Fitting an antibody to a helix and loop of a THUMP domain

A surface that mixes exposed backbone, charged side chains and small nonpolar patches poses a chemical problem: a binder must cover the nonpolar parts while replacing the water it strips from the polar ones. Such a site lay around a helix and its neighboring loops in the THUMP domain of a probable tRNA sulfurtransferase from Macrococcus caseolyticus. The binder was an antibody Fv. Every structure and every verdict on binding here was computed, not measured.

Target sequence: EEIMKRISKVFGVHSVSPVVKVEKNIDQIKSSAVKLARDIDAPGVTFKVDAKRSDKGFPYDTFALQQELGGEILSNIEHLTVDVKNPDYKLLVEIRSDAAYLYSRV

Starting design: VH: EVQLVQSGAEVKKPGASVKVSCKASGYTFTDYYYHWVRQAPGQGLEWIGGIYAGDGKAFYRRKFQGRVTMTADTSTSTVYMELSSLRSEDTAVYYCARRLIPTTRAIGYWGQGTLVTVSS VL: DVQVTQSPSSLSASVGDRVTITCRSSQSVEVFDTLKFLSWYLHKPGKAPQLLIYEGSKLQSGVPDRFSGSGSGTDFTLTISSLQPEDFATYYCQQNDQAPYTFGQGTKVEIK

Numbering runs sequentially along each chain. Antibody residues are always marked heavy or light, and all others belong to the target. At the start, heavy Y33, heavy H35, heavy R99, heavy R105 and light Y101 surrounded target E78, while CDR-L1 covered target G70, G71 and L74. This design was the first running best, and edits were carried forward only when a variant improved on the running best.

The first variant, light V31I, added a carbon to a CDR-L1 valine that rested on target L74. The edit rendered the binder far less sticky in the prediction. The antibody could no longer be placed reliably on the target, perhaps because the space beside L74 was too tight for isoleucine.

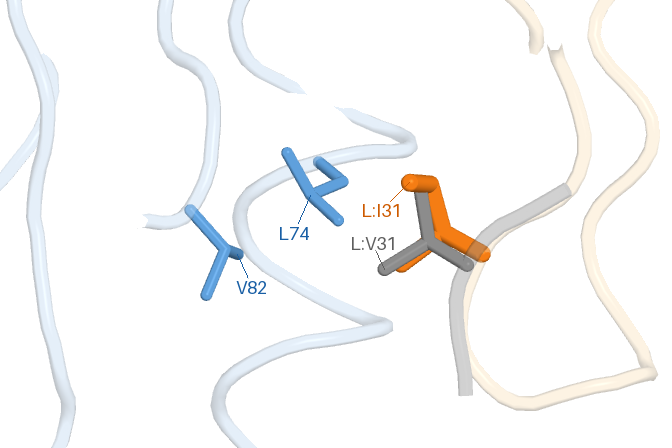
Light V31I is shown with the old side chain in gray, the new one in orange, and target L74 and V82 in blue. Only one of the repeated predictions is pictured each time, with dashes for its possible hydrogen bonds; the text goes by what most predictions agree on, which may be fewer bonds.

Heavy Y52T/R105I changed two loops. Heavy Y52 in CDR-H2 had lain against target R38, and heavy R105 in CDR-H3 had hydrogen bonded to the backbone of L74, I77, E78 and L80. The pair was predicted to be highly detrimental to binding, and no dependable complex emerged. An isoleucine side chain cannot donate hydrogen bonds, which offered a plausible cause, although this variant did not separate the edits.

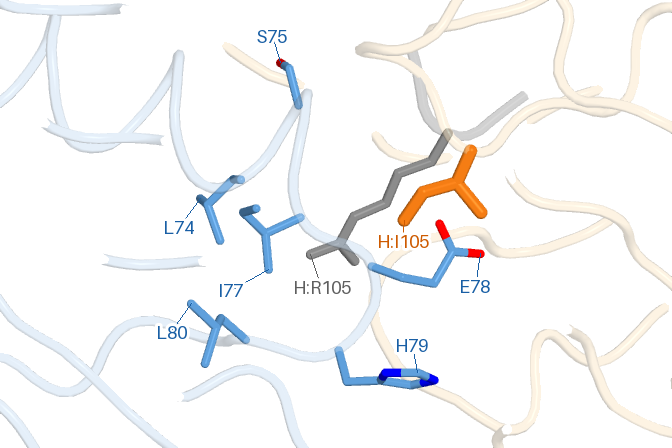
Heavy R105I is laid onto the earlier design's pose, beside target L74, I77, E78 and L80.

Heavy P102A replaced a CDR-H3 proline that only grazed target S75 and N76. Predicted affinity was essentially unaltered, and the edit was not kept. Alanine grazed the same residues, suggesting that the proline ring contributed little.

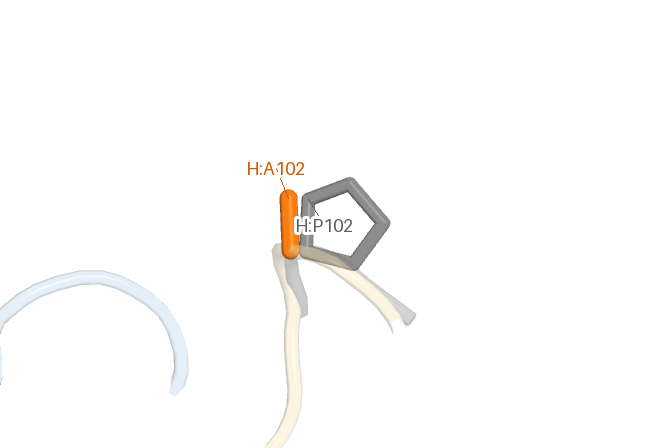
Heavy P102A is shown with no target residue near enough to be drawn.

Heavy P102Y put an aromatic ring at the same position, on the fringe of target S75 and N76. Against the running best, this variant lost on predicted affinity, and its placement was uncertain. Since alanine had been tolerated, the bulk of tyrosine was a likelier cause than the removal of proline.

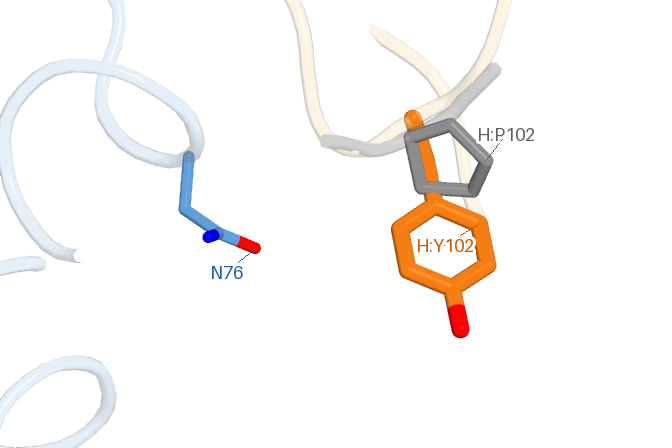
Heavy P102Y is shown beside target N76.

Light F32Y added a hydroxyl to a CDR-L1 ring that covered target G70, G71, L74 and V82. In the model, this variant seemed to bind more strongly, and it became the running best. Tyrosine kept those contacts and also reached Q67. Glycines leave a helix surface open to a flat ring, and the longer side chain probably covered more of it.

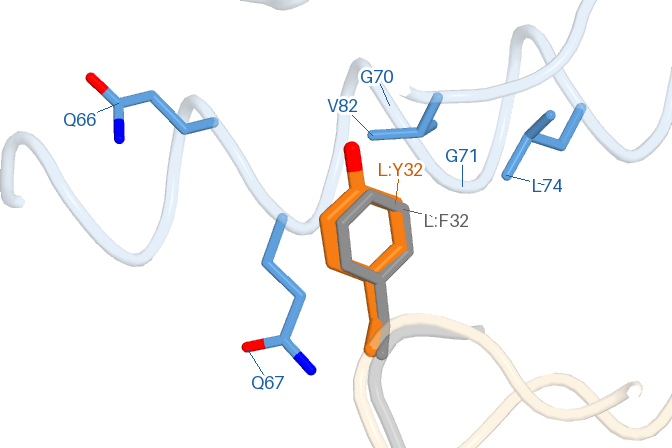
Light F32Y is shown with target Q67, G70, G71, L74 and V82.

Heavy F59L exchanged a CDR-H2 ring, seated against target P43, E78 and H79, for a branched side chain. The edit made the modelled binder much less sticky, leaving no trustworthy arrangement of the complex. Leucine is also nonpolar, so the breadth and flatness of phenylalanine apparently mattered in spanning the two target loops.

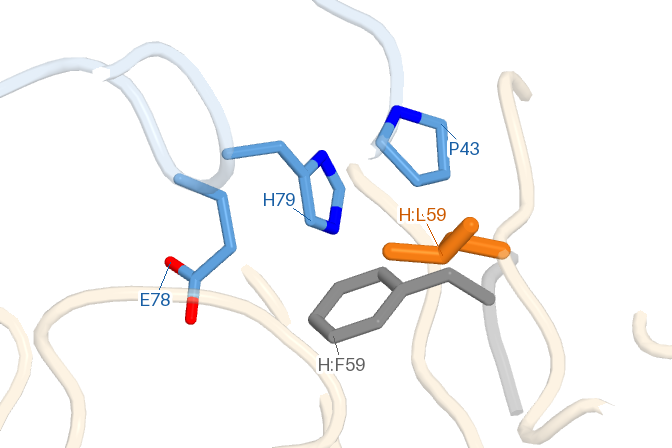
Heavy F59L is shown with target P43, E78 and H79.

Heavy Y33R replaced a CDR-H1 tyrosine that lay against target E78 and hydrogen bonded to R38, D41 and the E78 backbone. Relative to the running best, it was expected to be severely detrimental to binding. The prediction settled on no clear placement. Although acidic residues were nearby, arginine may have been repelled by R38, and it lacked the ring that had covered E78.

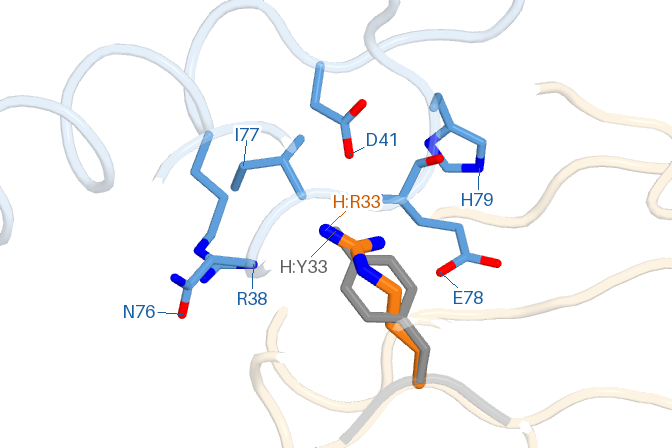
Heavy Y33R is laid onto the earlier design's pose, near target R38, D41, E78 and H79.

Heavy R105W/light Y32L altered both the arginine bonded to the target backbone around E78 and the tyrosine covering the helix glycines. Computed affinity was badly compromised, and the new contacts could not be assigned. Tryptophan cannot reproduce arginine's spread of hydrogen bond donors, and leucine offers no flat face, so either edit or both could have been responsible.

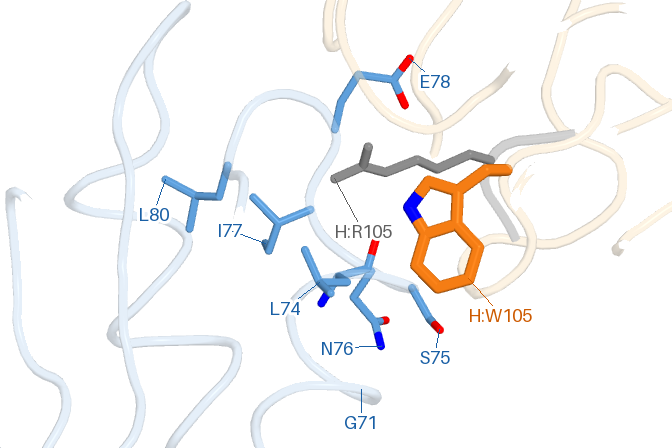
Heavy R105W is laid onto the earlier design's pose, among target L74, I77, E78 and L80.

Heavy Y52W/light Y32Q enlarged the ring against target R38 and put an amide in place of the ring over Q67, G70, G71, L74 and V82. This variant lost to the running best on computed affinity. Heavy W52 still touched R38, while light Q32 hydrogen bonded to Q67 and to the backbone of Q67 and G71. Heavy Y33 also traded its bonds to R38 and D41 for contact with H79. The new polar contacts may not have repaid the lost ring packing, but neither edit was tested alone.

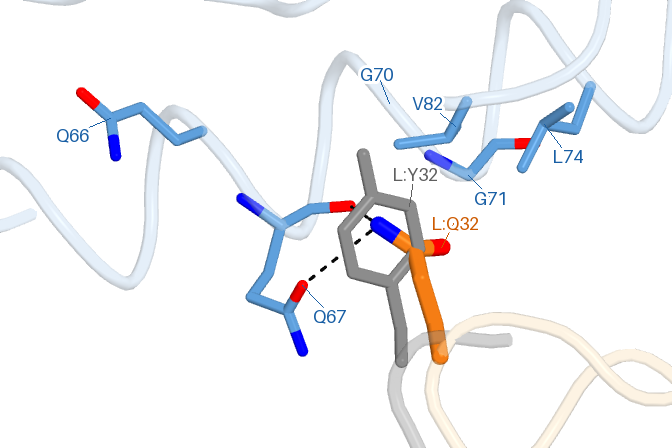
Light Y32Q is shown with target Q67, G70, G71, L74 and V82.

Heavy R105L changed only the arginine that bonded to the backbone of target L74, I77, E78 and L80. By prediction, the variant bound far less strongly than the running best, with no reliable geometry. This time the loss belonged to one position. Carbonyl oxygens at the end of a helix lack their usual partners, and arginine probably capped them as no hydrocarbon side chain could.

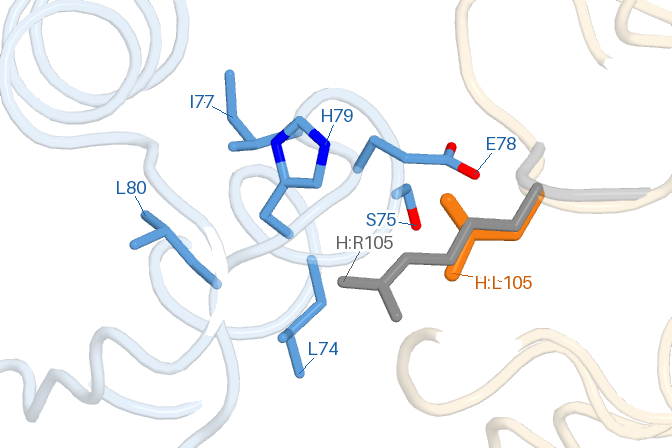
Heavy R105L is laid onto the earlier design's pose, beside target L74, I77, E78 and L80.

Heavy R105M/light Y101N replaced that arginine with a similarly flexible side chain and shortened a CDR-L3 tyrosine that touched target E78 and bonded to its backbone. Together the edits left the binder far less sticky in the model, and its position was unresolved. Methionine's length apparently could not stand in for charge and hydrogen bonding, though the light chain edit may have contributed.

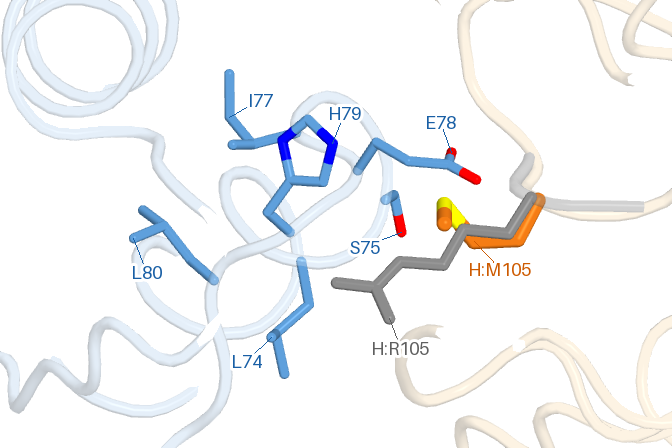
Heavy R105M is laid onto the earlier design's pose, near target L74, I77, E78 and L80.

Light D97Y replaced a CDR-L3 aspartate that just brushed target T81. The edit was predicted to be highly beneficial for binding, and it joined light F32Y in the running best. Tyrosine lay against T81 and hydrogen bonded to the V82 backbone. Meanwhile heavy Y33 lost its bond to R38, light Y32 its contact with V82, and light Q98 its contact with T81. Reaching the target strand with both packing and a hydrogen bond presumably outweighed these losses.

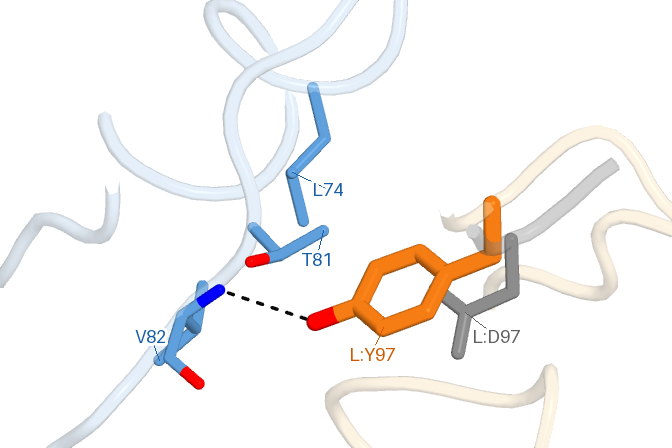
Light D97Y is shown with target L74, T81 and V82.

Heavy Y52V removed the ring that leaned on target R38. Modelled affinity was about the same, so the running best kept its tyrosine. Valine only skimmed E78, heavy R105 shifted its packing from E78 to H79, and light Y101 ceased to pack against E78. The ring thus appeared dispensable, hinting that the earlier heavy Y52T/R105I result owed more to the missing arginine.

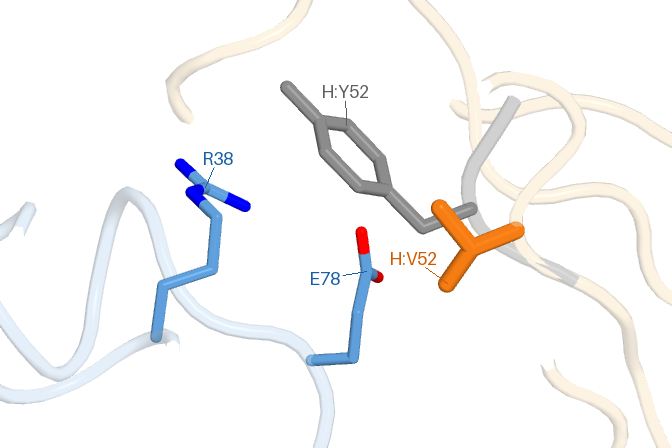
Heavy Y52V is shown with target R38 and E78.

Heavy R99S shortened a CDR-H3 arginine that formed a salt bridge with target E78 and bonded to the S75 backbone. Against the running best, it lost heavily on predicted affinity. Serine made no lasting contact, heavy H35 lost its hydrogen bond to E78, and light V31 lost touch with V82. The enclosed glutamate probably needed this countercharge to offset its removal from water.

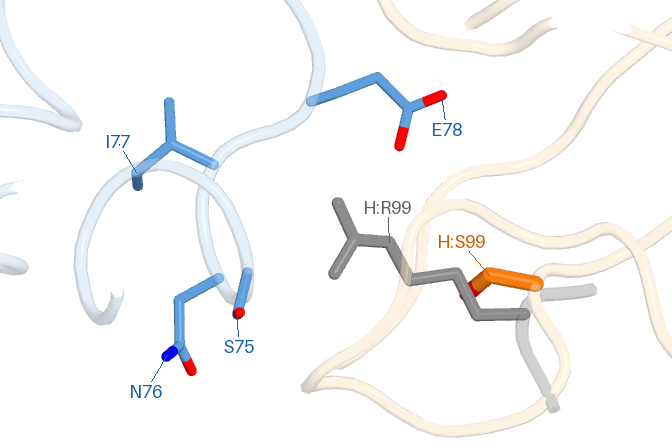
Heavy R99S is shown with target S75, N76, I77 and E78.

Light V31A trimmed the valine that, in the running best, touched target L74 and V82. This variant seemed to bind less strongly in the model. Alanine scarcely reached L74, although light Y32 regained contact with V82. With both a larger and a smaller side chain disfavored, valine appeared to match the available space.

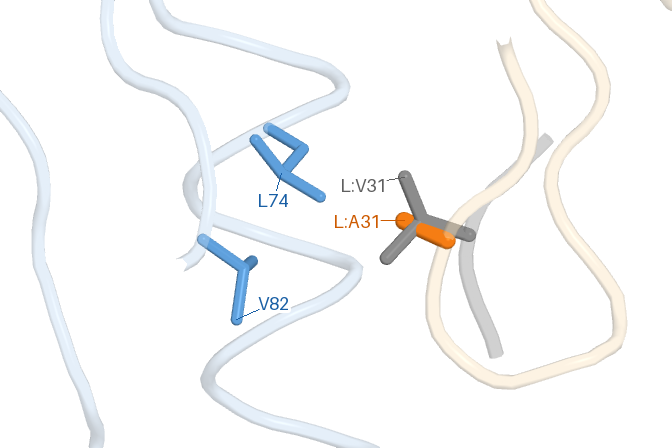
Light V31A is shown with target L74 and V82.

Light T34R/Y101T changed a CDR-L1 threonine with no persistent target contact, along with the tyrosine that touched E78 and H79 and hydrogen bonded to H79 and the E78 backbone. The pair rendered the binder stickier in the prediction, and both edits were kept. Light R34 bonded to the Q67 backbone, while light T101 made no stable contact. Light Y97 gained contact with L74 as light L35 lost it. The new bond may have helped, but neither edit could be credited alone.

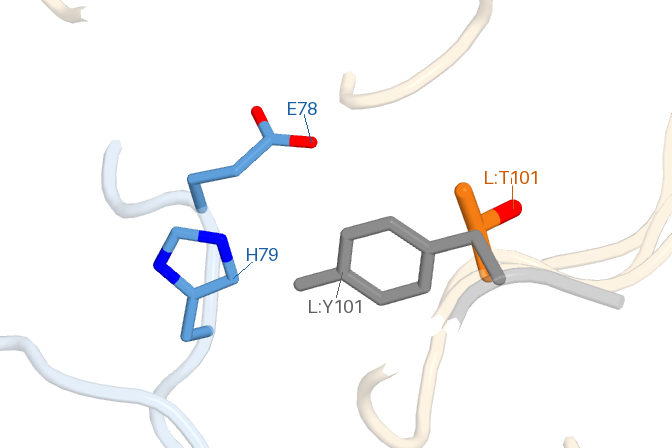
Light Y101T is shown with target E78 and H79.

The best design overall carried light F32Y/T34R/D97Y/Y101T with an unchanged heavy chain. It was predicted to bind far better than the starting design, through a confidently modelled interface.

Final design: VH: EVQLVQSGAEVKKPGASVKVSCKASGYTFTDYYYHWVRQAPGQGLEWIGGIYAGDGKAFYRRKFQGRVTMTADTSTSTVYMELSSLRSEDTAVYYCARRLIPTTRAIGYWGQGTLVTVSS VL: DVQVTQSPSSLSASVGDRVTITCRSSQSVEVYDRLKFLSWYLHKPGKAPQLLIYEGSKLQSGVPDRFSGSGSGTDFTLTISSLQPEDFATYYCQQNYQAPTTFGQGTKVEIK

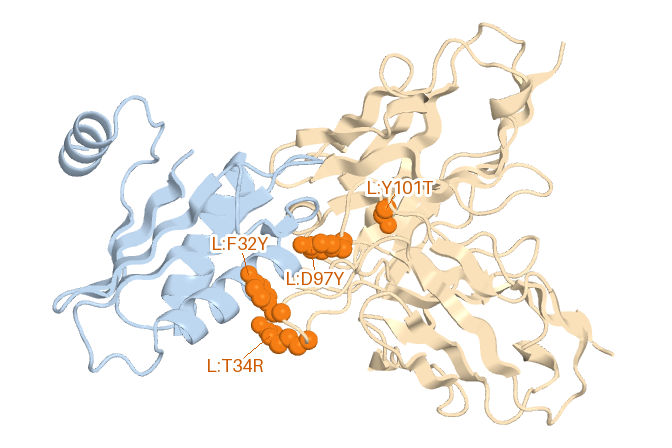
The whole final complex is shown with the target in pale blue, the binder in pale orange, and the side chains that differ from the start as orange spheres.

The predictions favored a polar center around target E78, with heavy R99 supplying the countercharge, heavy H35 a hydrogen bond, and heavy R105 the donors for the backbone at the helix end. Beside it they favored aromatic rings at heavy 33 and heavy 59. On the light chain, they favored valine at 31 against target L74, tyrosine at 32 over the helix glycines, and tyrosine at 97 reaching target T81 and V82. Light R34 and light T101 were supported only as a pair.

Heavy 52 tolerated valine, and heavy 102 tolerated alanine. The changes to avoid, by these predictions, were replacing either central arginine with an uncharged residue, removing the rings at heavy 33 or heavy 59, resizing light V31, and adding bulk at heavy 102.